# Designing a minibinder against a DUF5753 domain-containing protein from Nocardiopsis

Target sequence: MRAWQIEKTGSPLPPWAHDIALLEERARLIELISPHLVPGLLQCTEYMRLMMGRNLIPAADIARLVDARSRRLEALIANGLASVTAVFPAFAVDRLPTDVRREQAARLLELTDAGHVDVHLIMDEDTPIGLMGPLMMFHLREGGAISASEHNRGVIVHDEASDIGRLHHQIKAALGRSLPAAASRRFLEEVR

Starting binder sequence: MIINPLGEELTEEEARIFAKAFVDFMVDRYDNSDEEAYEALTEEEKKAVERFPKFFLYLRSLFR

The predicted pose of the binder on its target:
């Protein structure tokens, strides 16, 4: 396995289970926890430009990536995007530069209003301790669940029942620390 | 020399090739598997990714 490729733990999986894009297509429900950022699937255009510009990516290359991401999301929606539950810190939106903050909040509200996502914000004092990167749980249309977690060494994919149960408990704990969907929506409306 | 967000040093040319490789991979990745997207890179781009694997993974994490 190349050093940058998705790392796998546990039992053998079908080839498509190592591919997050294919998991997104096969899921009926996706649960996302991000400890620091708006989850990638939910990022607006200006958020992406900001993050890439801060990371040595030239403007022309950023434009290509932004366009591809927009087409990907449109394709997922057209093909029956899974229900998405997303839990992330309020500061991931609130601390953005004003114009980016407003666009990101508006995007989240748009997705919520269309019924594609339920957003649950965690206030600064309640941010989950111990998460090193995004945690994703994919509840597959064909049954079962596969979890992915991201860290500085790659993406780890989990499919064993004990791991899934433990990660699902972490998601429930994060939801318990988060604002209800209605309060989260009001927060987004205030910063839009 | 350019310093990336992880504190790694890159020449300007290395940074240019790496940025192109990352974006080429990520654009292709939206429609194709990791393996397909990697195999589509030029040898120059593959070398760039393999030289800075932590930076590559860091950037991927911003958009997952």
């Amino acid at each position: 396995m190349r050093a940058w490729q998705i790392e796998k733990t546990g039992s053998p999986l079908p080839p498509w289970a190592h591919d997050i894009a294919l998991l997104e297509e096969r899921a009926r429900l996706i649960e996302l926890i991000s400890p620091h950022l708006v989850p990638g699937l939910l990022q607006c255009t200006e958020y992406m430009r900001l993050m890439m510009g801060r990371n040595l990516i030239p403007a022309a290359d950023i434009a290509r990536l932004v366009d591809a991401r927009s087409r990907r999301l449109e394709a997922l929606i057209a093909n029956g995007l899974a229900s998405v539950t997303a839990v992330f810190p309020a500061f991931a939106v609130d601390r953005l530069p004003t114009d980016v903050r407003r666009e990101q909040a508006a995007r989240l509200l748009e997705l919520t209003d269309a019924g594609h996502v339920d957003v649950h914000l965690i206030m600064d004092e309640d941010t989950p301790i111990g998460l090193m990167g995004p945690l994703m749980m994919f509840h597959l249309r064909e049954g079962g669940a596969i979890s992915a977690s991201e860290h500085n060494r790659g993406v780890i994919v989990h499919d064993e029942a004990s791991d899934i149960g433990r990660l699902h408990h972490q998601i429930k704990a994060a939801l318990g620390r988060s604002l209800p969907a209605a309060a989260s929506r009001r927060f987004l409306e205030e910063v839009r | 020399m350019i310093i990336n967000p992880l504190g790694e040093e890159l020449t300007e040319e290395e940074a240019r090739i790496f940025a192109k490789a990352f974006v080429d991979f990520m654009v292709d990745r939206y429609d194709n598997s990791d393996e397909e997207a990697y195999e589509a890179l030029t040898e120059e781009e593959k070398k760039a990714v393999e030289r800075f694997p932590k930076f590559f993974l860091y950037l991927r994490s911003l958009f997952r």

All structures and binding outcomes here are computed predictions, not measurements.

## Trial 1: glutamate in place of Pro5 and Asp34, methionine in place of Glu50

How does the starting design take these swaps?

Result: It ranks worse, and the swaps are dropped. Originally, loop residue Pro5 rests against target Asn55, Asp34 (helix 2) grazes the target, and Glu50 (helix 3) pairs with target Arg2. The variant has no reliable pose, so the cause is unclear.

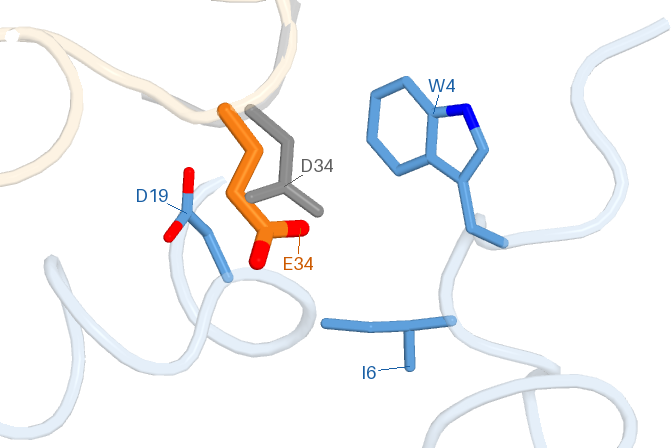
Glutamate in place of Asp34 near target Trp4, Ile6 and Asp19, with the old side chain gray, the new orange and target residues blue. Throughout, dashed lines are the polar contacts of just the one model drawn; the text follows the consensus of the predictions, so the two can differ.

## Trial 2: aspartate in place of Tyr30

What does an acid do here in helix 1?

Result: The predicted effect is positive, making this the current lead. Tyrosine lay against target Ala68, Arg69 and Arg72, hydrogen-bonding to Arg69. Aspartate only brushes them, while binder Met26 gains contact with target Leu65. Negative charge probably suits this arginine-rich patch.

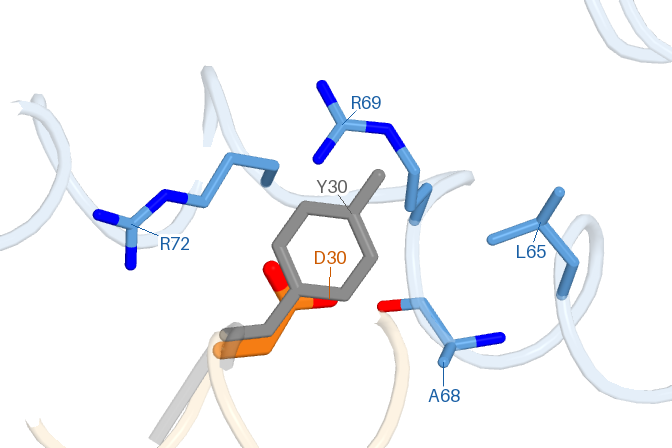
Aspartate in place of Tyr30, with target Leu65, Ala68, Arg69 and Arg72.

## Trial 3: alanine in place of Ser33

Does this loop position need its hydroxyl?

Result: The ranking holds level, and the lead stays. Serine skims target Asp19 and Leu22, whereas alanine settles against Leu22. The hydroxyl appears dispensable.

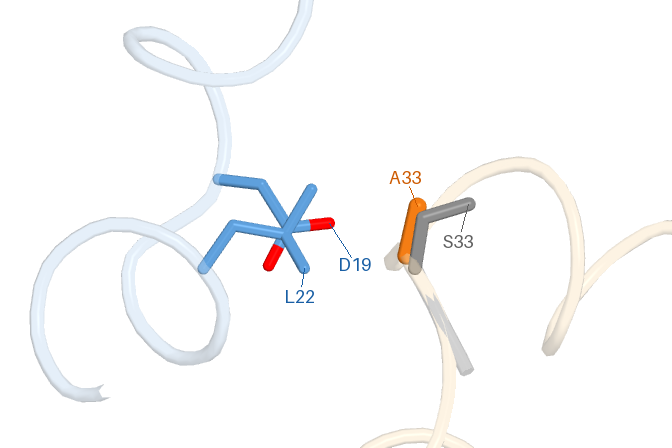
Alanine in place of Ser33, with target Asp19 and Leu22.

## Trial 4: glutamate in place of Phe63

What if an aromatic residue in helix 4 becomes charged?

Result: The predicted effect is neutral, so phenylalanine remains. Its ring lies against target Met48, Met52, Leu65 and Arg69. Glutamate instead forms a salt bridge with Arg69, which may offset the lost hydrophobic contact.

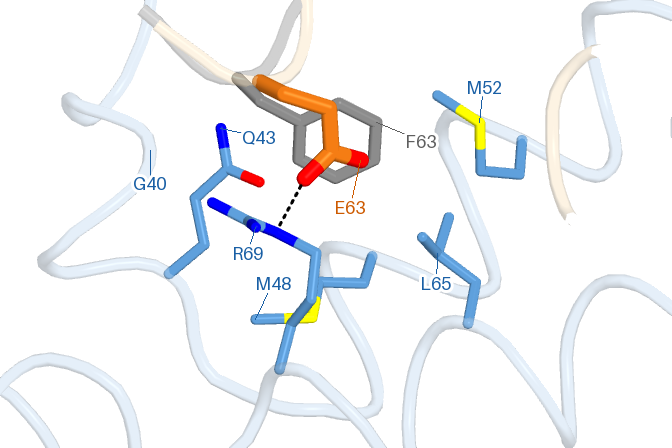
Glutamate in place of Phe63, with target Met48, Met52, Leu65 and Arg69.

## Trial 5: leucine in place of Phe22, glutamate in place of Asp24, phenylalanine in place of Tyr38

How do conservative swaps in helices 1 and 2 combine?

Result: The design ranks far worse and is discarded. Leu22 meets target Ile57, which phenylalanine only grazed. Glu24 preserves the salt bridge to target Arg64, and Phe38 still leans on target Arg2 and Trp4. Binder Tyr58 loses target Asn55, but these shifts hardly explain so large a drop.

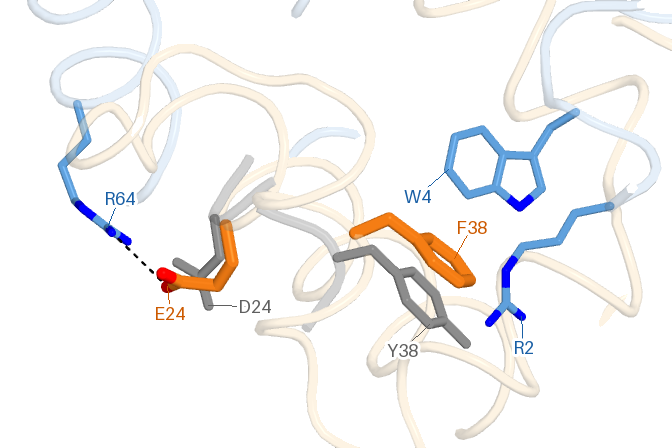
Phenylalanine in place of Tyr38 and glutamate in place of Asp24, with target Arg2, Trp4 and Arg64.

## Trial 6: arginine in place of Ser33

What does a long, basic side chain do in this loop?

Result: The ranking scarcely moves, and serine stays. Like alanine, arginine sits more closely against target Leu22, suggesting a tolerant position. Binder Arg29 loses its salt bridge to target Asp19 without evident cost.

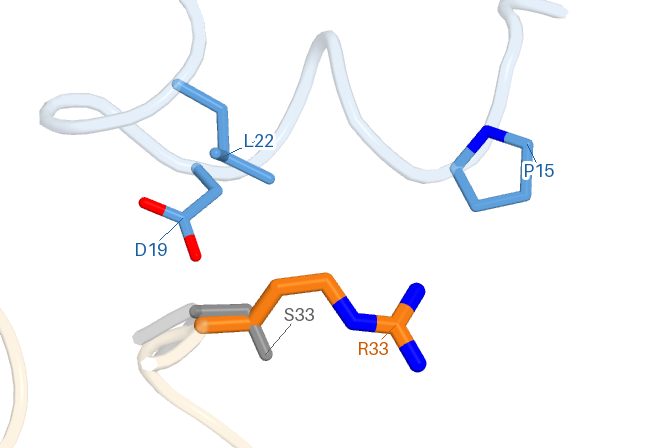
Arginine in place of Ser33, with target Pro15, Asp19 and Leu22.

## Trial 7: histidine in place of Arg29

Can histidine stand in for this helix 1 arginine?

Result: The predicted effect is negative, so arginine is kept. Shorter and mostly uncharged, histidine trades the salt bridge with target Asp19 for contact with target Ala21. Trial 6 lost that bridge harmlessly, so other changes may contribute, such as binder Pro53 leaving target Ala3.

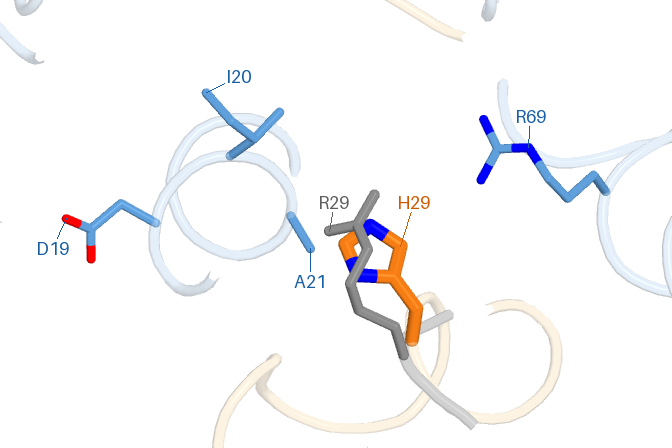
Histidine in place of Arg29, with target Asp19, Ile20, Ala21 and Arg69.

## Trial 8: alanine in place of Asp24 and Asp30, isoleucine in place of Leu57

What follows from removing helix 1 acids while altering helix 4?

Result: This variant ranks far worse and is set aside. Ala24 loses the salt bridge to target Arg64, and Ala30 brings no charge to target Arg72. Ile57 keeps target Trp4 and Gly154, adding Asn152 and Arg153. The missing acids are plausible causes, though neither is isolated.

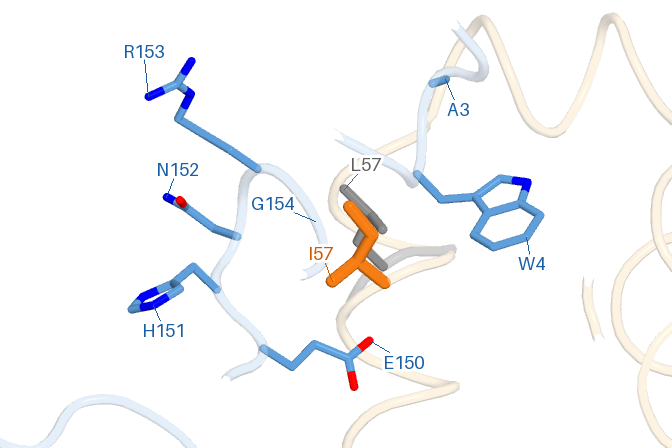
Isoleucine in place of Leu57, with target Trp4, Asn152, Arg153 and Gly154.

## Trial 9: leucine in place of Asp30

How does a hydrophobic residue fare at this helix 1 site?

Result: The predicted effect is strongly negative, and aspartate stays. The variant cannot be placed reliably on the target. Leucine is similar in shape but uncharged, supporting the inference that target Arg69 and Arg72 favor a nearby acid.

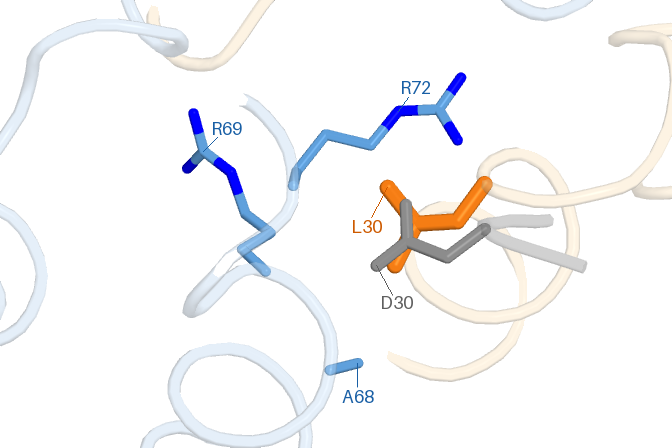
Leucine in place of Asp30, with target Ala68, Arg69 and Arg72.

## Trial 10: threonine in place of Leu62

What does a smaller, polar residue do in helix 4?

Result: It ranks far worse, leaving the lead unchanged. The backbone hydrogen bond to target Gln43 survives, but side-chain contact shifts from target Met52 to Leu37. Threonine may fill this hydrophobic site poorly, and its branching is less suited to a helix.

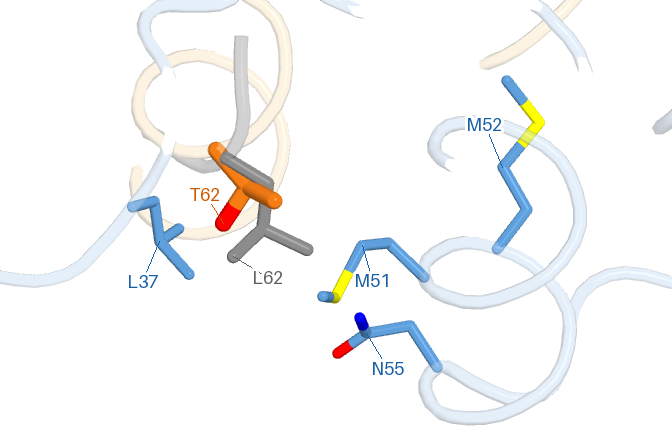
Threonine in place of Leu62, with target Leu37, Met51, Met52 and Asn55.

## Trial 11: asparagine in place of Ala15, aspartate in place of Glu50, arginine in place of Phe55

How do these swaps in helices 1, 3 and 4 fare?

Result: The design ranks better and becomes the current lead. Asn15 hydrogen-bonds to the backbone of target Leu56, where alanine had no lasting contact. Arg55 exchanges phenylalanine's contact with Leu56 for a hydrogen bond to the backbone of target Asn55. Asp50 gives up a faint contact with target Arg2. The new bonds may explain the gain, but no swap earns individual credit.

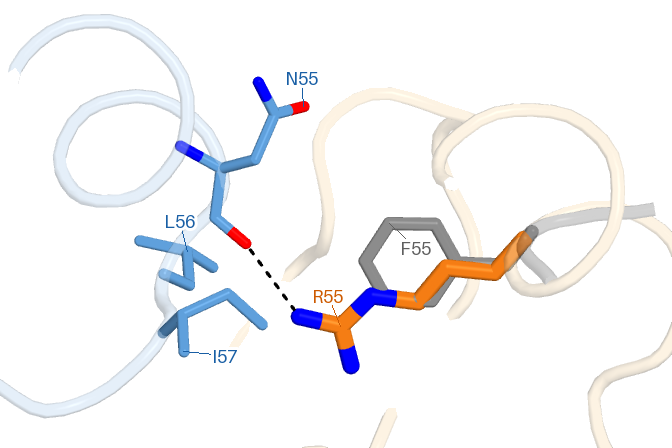
Arginine in place of Phe55, with target Asn55, Leu56 and Ile57.

## Trial 12: phenylalanine in place of Pro53

What happens with an aromatic ring here in helix 4?

Result: The predicted effect is strongly negative, so proline remains. Proline nestles against target Ala3, while the variant finds no dependable pose. Phenylalanine may be too bulky, or proline's rigidity may shape the helix.

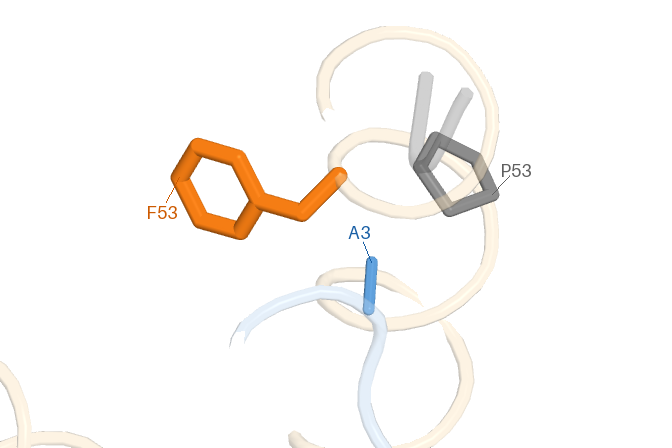
Phenylalanine in place of Pro53 near target Ala3, overlaid on the earlier design's pose.

## Trial 13: arginine in place of Lys20, glutamine in place of Met26, proline in place of Leu57

How do helices 1 and 4 respond to this combination?

Result: The variant ranks far worse and is dropped. In the lead, Lys20 brushes target Asp61 and Arg64, Met26 contacts target Leu65, and Leu57 meets target Arg153 and Gly154. No trustworthy pose emerges afterwards. Proline could disrupt helix 4, and glutamine is less hydrophobic than methionine, but these effects cannot be separated.

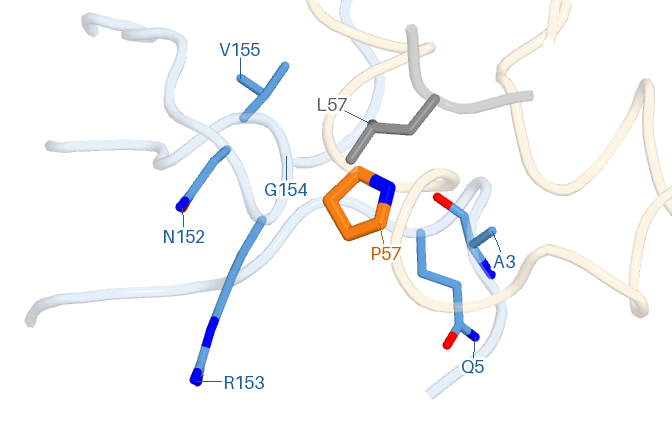
Proline in place of Leu57 near target Asn152, Arg153, Gly154 and Val155, overlaid on the earlier design's pose.

## Trial 14: glutamate in place of Asp30

Does the length of this helix 1 acid matter?

Result: The predicted effect is neutral, and aspartate is retained. Glutamate turns light contacts into a snug fit against target Ala68 and a salt bridge with target Arg69. Charge seems to count more than reach.

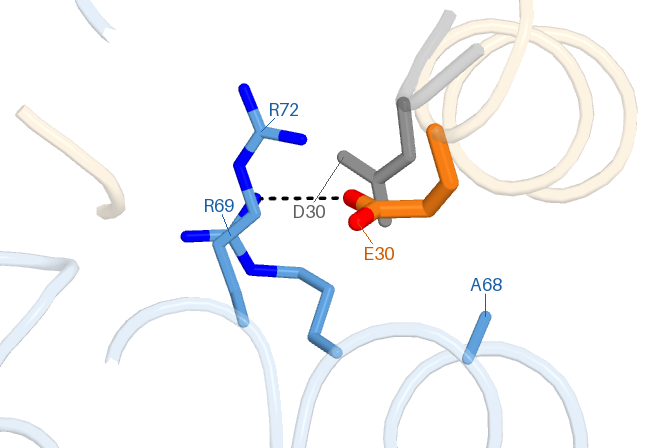
Glutamate in place of Asp30, with target Ala68, Arg69 and Arg72.

## Trial 15: glutamate in place of Asp24, tyrosine in place of Asp30, leucine in place of Arg64

What comes of changing helix 1 and the binder's last residue?

Result: The design ranks worse and is not kept. Glu24 loses the salt bridge to target Arg64, and uncharged Tyr30 lies against target Ala21 and Arg72. Leu64 forfeits arginine's salt bridge to target Glu150 and backbone hydrogen bond to target Gly40. Any could contribute, though trial 2 already favored aspartate over tyrosine.

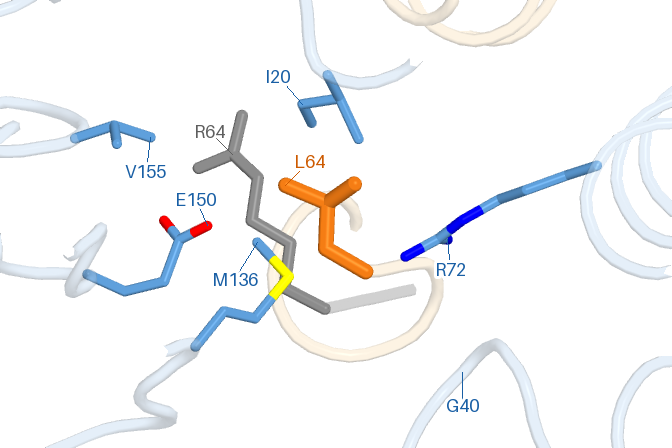
Leucine in place of binder Arg64, with target Gly40, Met136, Glu150 and Val155.

## Trial 16: glutamate in place of Asp34, alanine in place of Tyr58, serine in place of Arg64

How do swaps in helices 2 and 4 and the tail combine?

Result: The ranking is about the same, so the lead stands. Glu34 keeps a backbone hydrogen bond to target Asp19, still near its like charge. Ala58 drops a faint contact with target Asn55. Ser64 loses target Gly40 and Glu150 but rests against Pro134 and Met136. The terminal arginine seems replaceable in this combination.

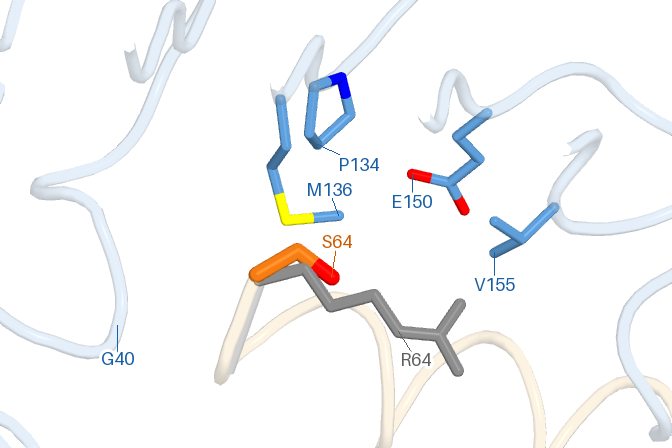
Serine in place of binder Arg64, with target Gly40, Pro134, Met136 and Glu150.

## The final design

The best design carries the swaps from trials 2 and 11 and ranks far better than the start, with a confidently predicted interface.

Final sequence: MIINPLGEELTEEENRIFAKAFVDFMVDRDDNSDEEAYEALTEEEKKAVDRFPKRFLYLRSLFR

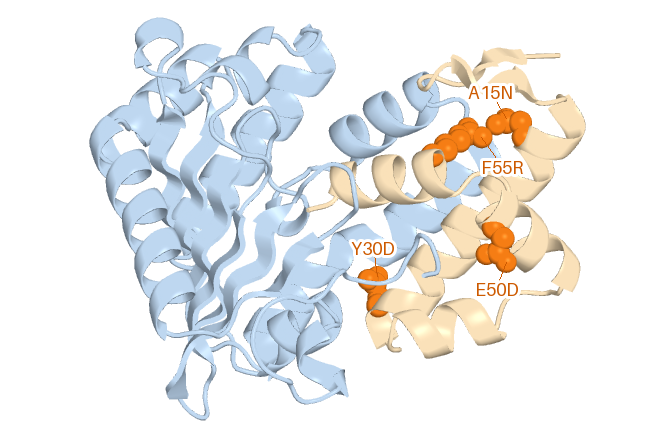
The final complex, with the target pale blue, the binder pale orange and changed side chains as orange spheres.

## What does this target want from a binder?

The predictions favor acids facing the target's arginines: aspartate or glutamate at binder position 30 near Arg69 and Arg72, Asp24 opposite Arg64, and Glu35 and Glu39 opposite Arg2. Only position 30 was tested alone. They also favor the set including binder Asn15 and Arg55, which donate hydrogen bonds to the target backbone at Leu56 and Asn55.

Nonpolar contacts carry much of the remaining modelled interface. Binder Phe25, Tyr38 and Phe56 surround target Trp4, Val23 and Met26 cover target Leu65, and Leu62 and Phe63 meet the target's methionines. Position 63 also accepts glutamate, and position 33 is permissive.

In the binder, the predictions argue against leucine or tyrosine at 30, histidine at 29, phenylalanine at 53 and threonine at 62.